# Fitting a nanobody to a strand edge and its neighbouring helices

The edge of a protein strand offers backbone hydrogen bonds, but only to a partner that lines up with it closely. On the cyclic diguanosine monophosphate-binding protein from Gammaproteobacteria, one such edge lies beside helices that mix greasy side chains with charged ones. A binder has to match the backbone and cover the hydrophobic surface without stranding those charges away from water.

Here the binder is a 124-residue nanobody, and each variant is built on the running best and compared with it. All structures and binding outcomes are computer predictions, not measurements.

The target sequence: MENKRQYTRVLFSTPAVLKVDHKVFDTSIIDLSLKGALISTPDSLGDNTGAEATLEFVLEGSEVHIDMQGNIAHCEPQSVGLTWSKIDIESMTHLRRLLELNVGDADLLERQLENLSVSD

The starting nanobody: EVQLVESGGGLVKPGGSLRLSCAASGFTVSSYIMAWFRQAPGKEREFVSAIYRFGLQLYADSVKGRFTISRDNAKNSLYLQMNSLRAEDTAVYYCAALRRVTLYAASVELYDYWGQGTLVTVSS

A model of the two together, with the target as the first chain:
């Protein structure tokens, strides 16, 4: 399966909390995108590929709390991939703003979103 | 011709549940951003929830954790499961469809097609 989409990934090292099966894990974000996140593999997470998970974090220097729900797409020794399934408006507003600031062009971000919709 | 027909509204006590349905015709729900909006008397129409074409679900902060949007592509239908209902959820609920590919699914002015609404009343 070839790489079928191009979308902005933001290198974004911040502490985060992963919640899986009522367990809470401290982790950190490696990158964020419209489709998901890459996070550092929490200690004792184990192989939870496919499981529902919530990722929560606070933007450094603010009281802005962001949470996103998704599924664990893959578990690696150093990193875990998440794909998003649910988000609230407040979190989407902040995610969109974070991505736009890194791209510098809101229209480019929307073109990347169109690529996600078409390639699937 | 495009039609969106909502159903499932009614009277329910606080804490209760309802499931709203929206039957779409004239287009395929999976090709659109599909959404629920609501309007209480004397207020502007407000966003409740949407599902993007790629499947991401967006929720207004006031309903997150209580409401769940879903779609059934085989039945060409959109649903809203409403749990833990409160008096402030009383409104006419509208199904809406948006053709444009955008992240701004909560922006009421962007929506192309609307249903006629179904009344939800939450009262003791």
């Amino acid at each position: 399966m070839e790489n079928k989409r191009q979308y902005t990934r933001v290198l974004f090292s911040t502490p985060a909390v992963l919640k899986v099966d009522h367990k809470v894990f401290d982790t950190s974000i490696i990158d964020l995108s419209l489709k998901g996140a890459l996070i550092s593999t929490p200690d004792s997470l184990g192989d939870n590929t496919g499981a529902e998970a919530t990722l929560e974090f606070v933007l450094e220097g603010s009281e802005v709390h962001i949470d996103m729900q998704g599924n664990i797409a893959h578990c690696e020794p150093q990193s875990v991939g998440l794909t998003w399934s649910k988000i609230d408006i407040e979190s989407m507003t902040h995610l969109r703003r974070l991505l736009e600031l890194n791209v510098g062009d809101a229209d480019l971000l929307e073109r990347q979103l169109e690529n996600l919709s078409v390639s699937d | 011709e495009v039609q969106l027909v909502e159903s499932g509204g009614g009277l329910v006590k606080p804490g209760g549940s309802l499931r709203l349905s929206c039957a779409a015709s004239g287009f395929t729900v999976s090709s659109y951003i599909m959404a629920w909006f609501r309007q209480a008397p004397g207020k502007e129409r407000e966003f409740v929830s949407a599902i993007y074409r790629f499947g991401l679900q967006l929720y207004a902060d006031s309903v997150k954790g209580r409401f769940t949007i879903s779609r059934d592509n085989a039945k060409n239908s959109l649903y809203l499961q409403m749990n833990s209902l409160r008096a402030e959820d009383t409104a006419v609920y509208y199904c809406a469809a948006l053709r444009r590919v955008t992240l701004y699914a909560a922006s009421v002015e962007l929506y192309d097609y609307w249903g006629q609404g179904t009344l939800v009343t939450v009262s003791s």

Residues are numbered sequentially along each chain, not by an antibody scheme. At the start, the binder's CDR2 loop runs alongside the target strand from W84 to D88, while its CDR3 loop rests mainly on the helices.

## CDR2 along the strand edge

Binder Q57 forms backbone hydrogen bonds with target S85 and I87 and lies against target K86. Should we expect Q57A to boost binding?

No, expect a decline. The variant has no reliable modelled placement on the target, so there are no new contacts to inspect. Alanine can make the same backbone bonds, which suggests that the glutamine side chain contributes something of its own beside K86.

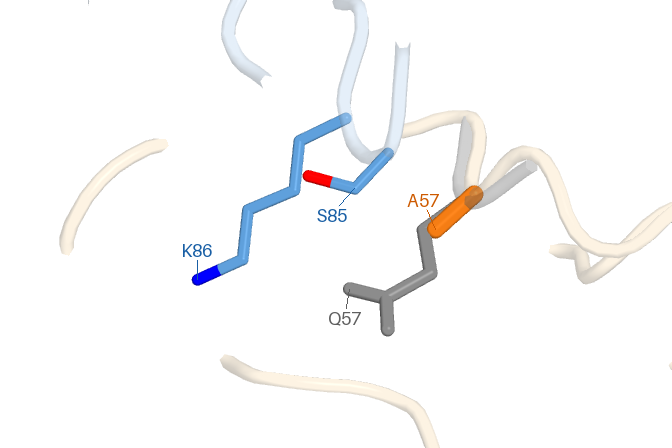
Binder Q57A beside target S85 and K86, with the old side chain in gray, the new one in orange and target residues in blue. In every panel, a dashed line is a polar contact in that particular model; only those that persist from model to model count as bonds in the text.

Binder L56 nestles against target W84, S85, K86 and I87, while binder Y59 touches K86 and pairs with the backbone of target I87 and I89. What does L56H/Y59F mean for binding?

Predicted binding is greatly reduced, and no convincing complex forms. A polar histidine ring may be a poor substitute for leucine against the strand, though the loss of the tyrosine hydroxyl could also matter.

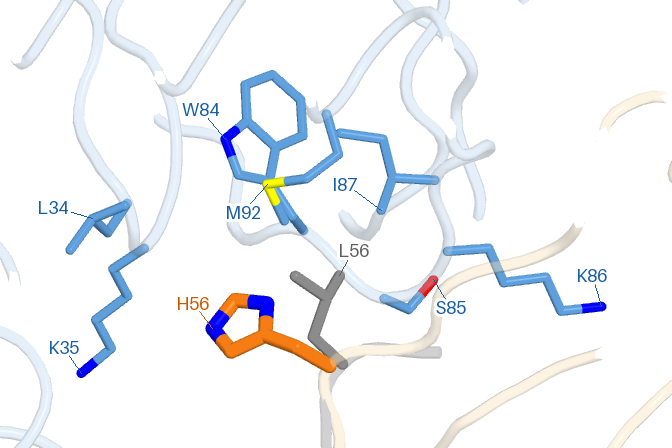
Binder L56H, laid onto the earlier design's pose, among target L34, K35, W84 to I87 and M92.

Binder Q57 and Y59 both pair with the target backbone, and both touch target K86. Does Q57M/Y59H improve binding?

No, it makes predicted binding far worse, leaving the nanobody's position uncertain. Changing both neighbours of the lysine may unsettle the strand pairing, but the effects of the two swaps cannot be separated.

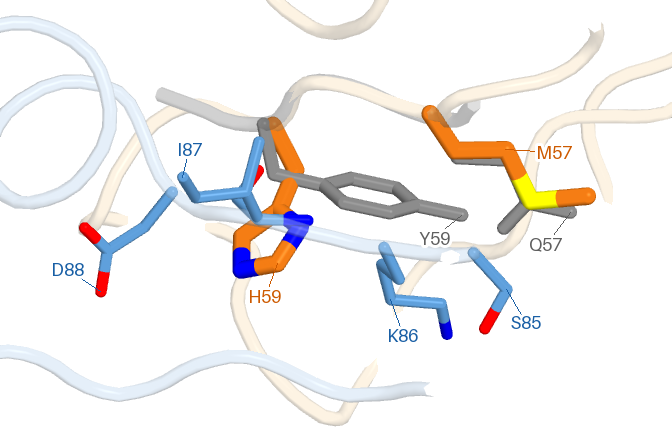
Binder Q57M/Y59H alongside target S85, K86, I87 and D88.

With binder L56 lying on the target strand and binder Y104, in CDR3, leaning on target R96, is L56I/Y104H likely to boost binding?

No, expect a steep decline. The model finds no dependable arrangement for the pair of proteins. Isoleucine moves a branch in the side chain and histidine offers a smaller, more polar ring, so on this evidence either could be responsible.

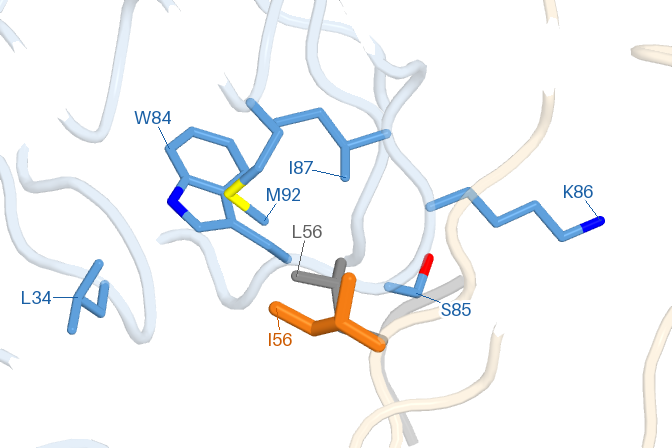
Binder L56I surrounded by target L34, W84 to I87 and M92.

Binder G55 only grazes target S85. What is the consequence of giving it a side chain with G55M?

Modelled binding falls sharply, with no well-defined complex. So faint a contact does not explain the loss. Glycine can adopt backbone angles that strain other residues, and CDR2 may need that freedom to turn into the strand pairing.

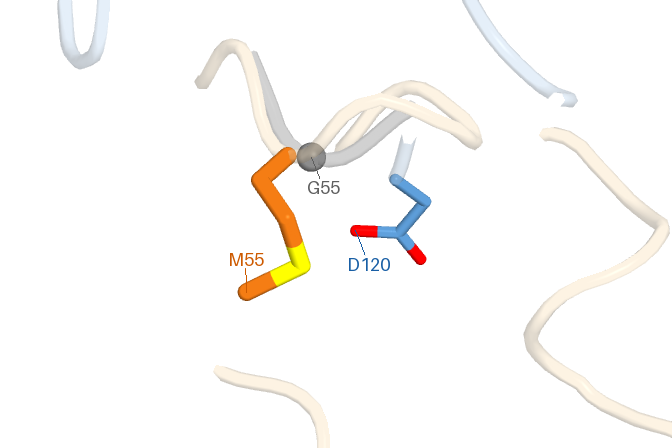
Binder G55M shown with target D120.

Does L56I alone improve binding, at the position where the binder's leucine covers target W84 through I87?

No, predicted binding is far worse, and again the nanobody has no clear placement. This swap is therefore damaging even without Y104H. Leucine and isoleucine are equal in size and similarly greasy, so shape is the likely issue: isoleucine branches right next to the backbone, where it may crowd the closely paired chains.

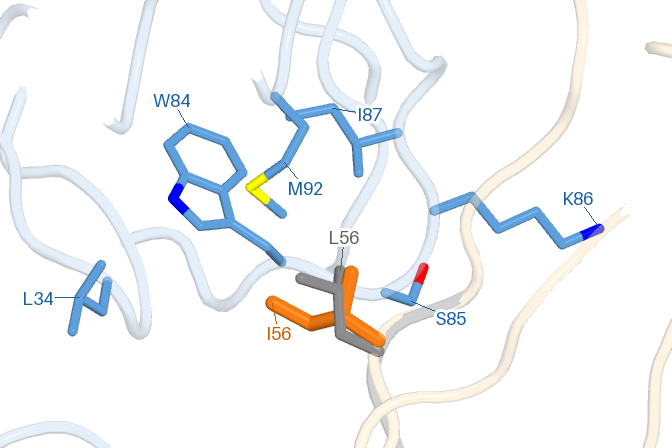
Binder L56I against target W84 to I87, with L34 and M92 also drawn.

The starting design is still the running best, with binder Q57 bonded to the backbone of target S85 and I87 and resting on K86. Should we expect a boost from Q57E?

Yes, a boost is predicted, and Q57E is carried forward. Binder E57 keeps the same backbone bonds and the same contact with K86. Glutamate has nearly the shape of glutamine but adds a negative charge, so attraction to the lysine is a plausible reason, although no salt bridge appears in the model.

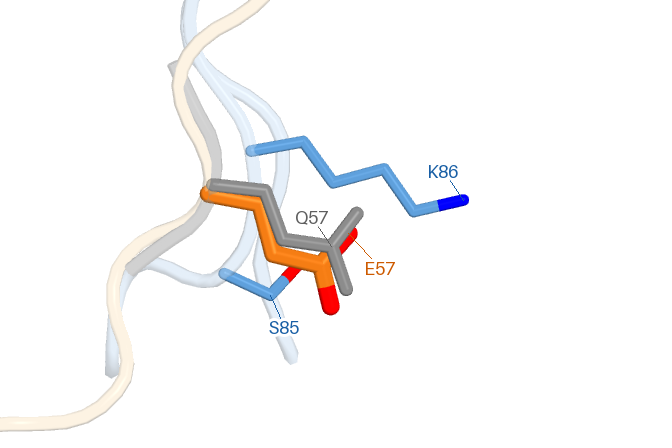
Binder Q57E next to target S85 and K86.

## The helical face and its border with the strand

In the running best, binder R53 touches target S117 and hydrogen-bonds to its backbone, while binder L103 sits among target L34, R96 and L113. How does R53D/L103Q affect binding?

Predicted binding is reduced. Binder D53 merely brushes target S117 and V118, and Q103 makes no lasting contact. The changes spread: binder F54 loses target L113, and binder V101 loses both L113 and E114. Binder Y104 gains contact with target M92 and a hydrogen bond to T93, apparently too little to compensate. A polar glutamine probably suits the leucine's greasy site poorly, though the charge reversal at position 53 may share the blame.

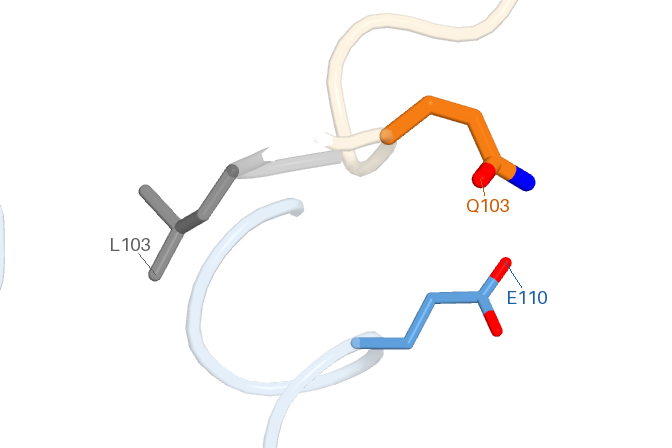
Binder L103Q near target E110, with the old binder laid onto the new pose.

Binder L56 covers target W84 to I87, and binder L58 continues across I87, D88, I89 and M92. Does L56P/L58G improve binding?

No, computed binding is far worse, and no trustworthy complex emerges. Proline restricts the backbone and lacks an amide hydrogen, while glycine removes the side chain altogether. Together they probably disturb the strand geometry and strip away its hydrophobic cover.

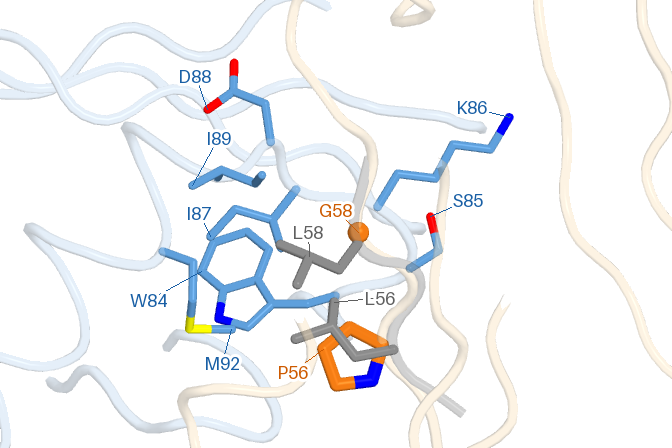
Binder L56P/L58G, laid onto the earlier design's pose, along target W84 to I89 and M92.

Binder F54 rests on target L113 and L116, and binder Y104 on target R96. Should F54N/Y104F be expected to strengthen binding?

No, expect a large decline, with the binding geometry left unresolved. Y104F keeps its aromatic ring, whereas F54N puts a small polar amide against leucines. That makes F54N the likelier cause on chemical grounds, although it is not tested alone.

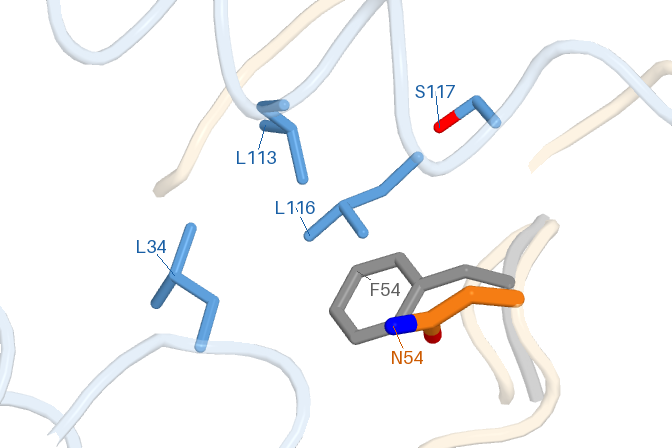
Binder F54N, laid onto the earlier design's pose, with target L34, L113, L116 and S117.

Binder E57 pairs with the target strand beside K86, and binder Y104 still leans on target R96. What happens to binding with E57R/Y104F?

It is predicted to drop a long way, and the nanobody cannot be placed with any certainty. Arginine would bring a positive charge next to the lysine. Repulsion there would fit the earlier gain from glutamate, though the accompanying swap prevents a clean test.

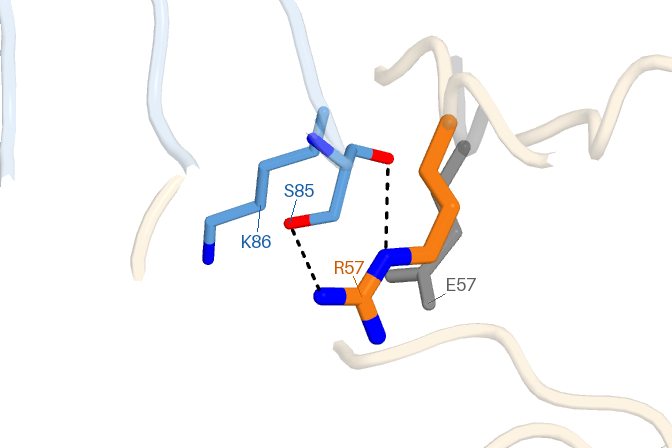
Binder E57R beside target S85 and K86.

Binder R53 reaches the backbone of target S117, while binder L58 tucks against target I87, D88, I89 and M92. Does R53L/L58F make a better binder?

No, predicted binding is much weaker, without a credible docked structure. Leucine cannot make the arginine's side-chain hydrogen bond, and phenylalanine may be too bulky for the spot where strand meets helix. Either or both could account for the result.

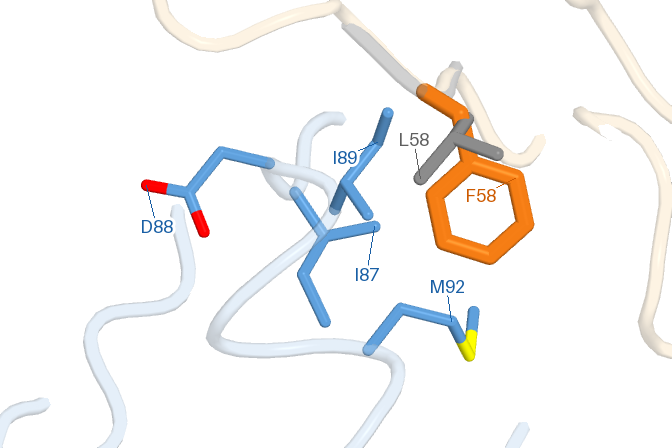
Binder L58F, laid onto the earlier design's pose, against target I87, D88, I89 and M92.

## CDR3 and the stretch from E110 to S117

Binder V101 lies on target L113 and E114, with binder Y104 over at target R96. Should we expect V101Q/Y104F to boost binding?

Yes, a boost is likely, and both swaps join Q57E in the running best. Binder Q101 retains the valine's contacts and adds a hydrogen bond to target S117. Binder F104 stays on R96, and binder Y52 gains contact with target L113.

Glutamine seems long enough to lie along the helix while reaching a polar partner, but neither swap can claim the gain alone. The result does show that F104 can be accommodated, which points further suspicion at its earlier companions, F54N and E57R.

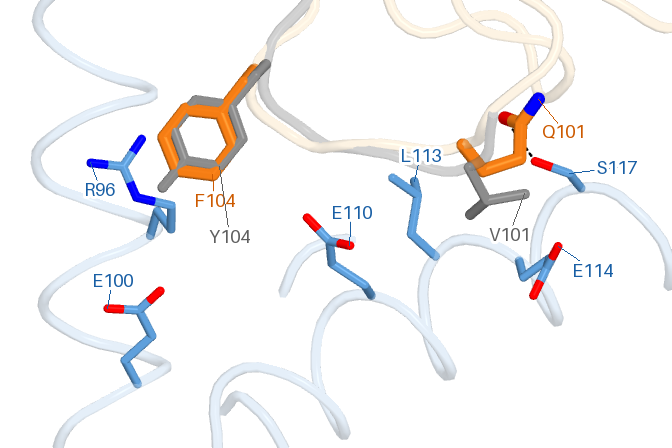
Binder V101Q/Y104F with target R96, E100, E110, L113, E114 and S117.

Binder F54 covers target L113 and L116, and binder T102 hydrogen-bonds to target E110. What is the effect of F54N/T102G?

Modelled binding is greatly reduced, and there is no settled complex to examine. Both variants containing F54N fare badly, consistent with those leucines needing a hydrophobic partner. Glycine also removes the threonine hydroxyl and may loosen CDR3.

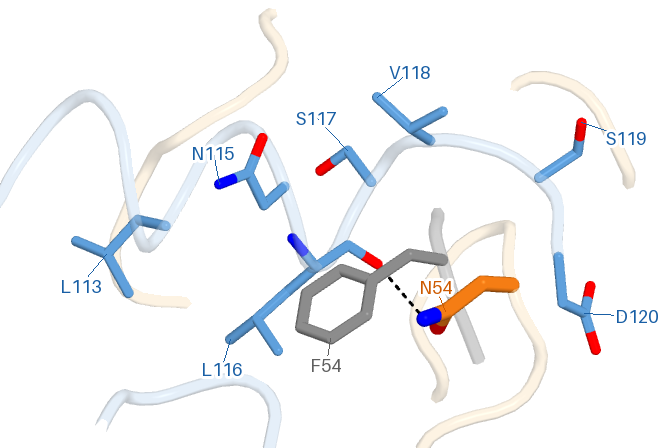
Binder F54N near target L113 and N115 to D120.

Does L56I/T102L improve binding, given that binder L56 sits on target W84 to I87 and binder T102 bonds to target E110?

No, it makes predicted binding far worse, with no reliable fit to the target. L56I was damaging by itself in the starting design and may well be enough here. Leucine also lacks the threonine's hydroxyl, but this variant says little about what position 102 needs.

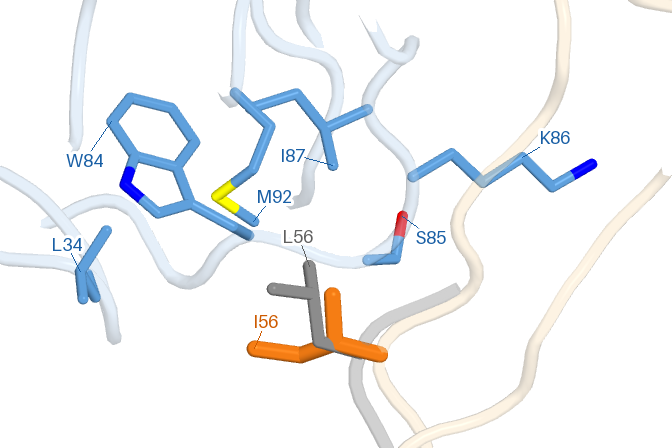
Binder L56I amid target L34, W84 to I87 and M92.

## The flanks of CDR2

On one flank, binder R53 touches target S117 and bonds to its backbone. On the other, binder Y59 rests on target K86 and pairs with the backbone of I87 and I89. Should we expect a boost from R53H/Y59W?

Yes, stronger binding is predicted, and both swaps are kept. Binder H53 hydrogen-bonds to the backbone of target L113 and L116, and its neighbour F54 gains contact with target S117. Binder W59 preserves the backbone pairing but no longer rests on K86.

Other contacts go too: binder L58 and K64 stop packing against target D88, although the K64 salt bridge remains, and binder Q101 loses its bond to S117. The compact histidine may seat CDR2 more snugly at the end of the helix. The contacts reveal no benefit from tryptophan, but its contribution is not isolated.

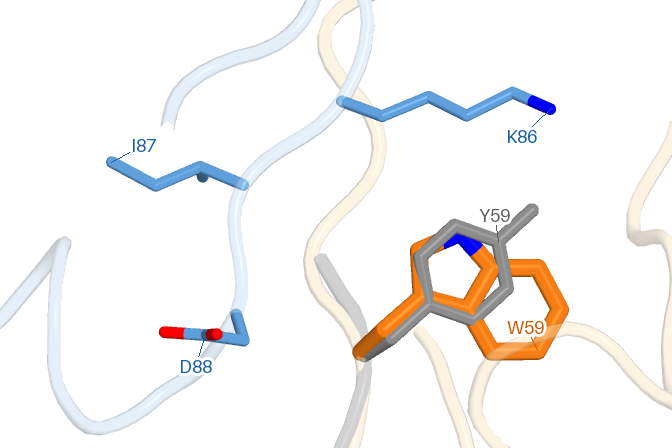
Binder Y59W beside target K86, I87 and D88.

## The interface as a whole

The overall best design carries R53H/Q57E/Y59W/V101Q/Y104F. It is predicted to bind far better than the start, and its interface is modelled with confidence.

Its sequence: EVQLVESGGGLVKPGGSLRLSCAASGFTVSSYIMAWFRQAPGKEREFVSAIYHFGLELWADSVKGRFTISRDNAKNSLYLQMNSLRAEDTAVYYCAALRRQTLFAASVELYDYWGQGTLVTVSS

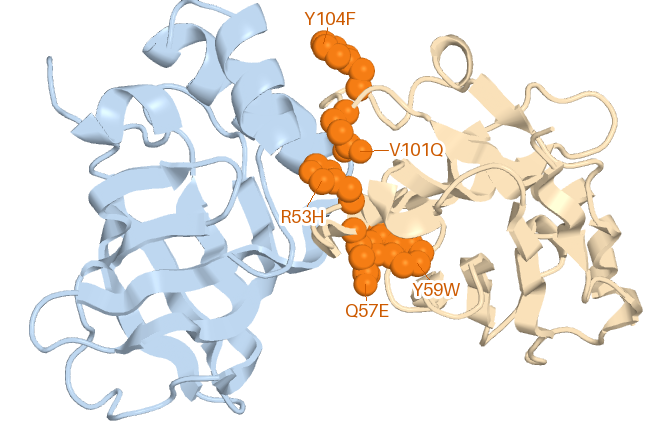
The whole final complex, with the target in pale blue, the binder in pale orange and side chains that differ from the start as orange spheres.

The predictions favor a CDR2 that pairs with the backbone of target S85, I87 and I89 through binder positions 57 and 59. Around that pairing, they favor glycine at 55, leucines at 56 and 58, and glutamate at 57 beside target K86. Tryptophan fits at 59, at least alongside a histidine at 53 that bonds to the target backbone.

On the helical face, they favor hydrophobic cover for target L113 and its neighbours from binder F54 and L103, together with glutamine at 101 and phenylalanine at 104, the latter against target R96. The best design also keeps salt bridges from binder K64 to target D88 and from binder R100 to target E110, though no variant tests them.

The clearest swaps to avoid are G55M, L56I and Q57A, each of which lowers predicted binding on its own. Paired swaps also argue, less firmly, against a positive charge at 57, a much smaller or larger residue at 58, and polar side chains at 54 or 103.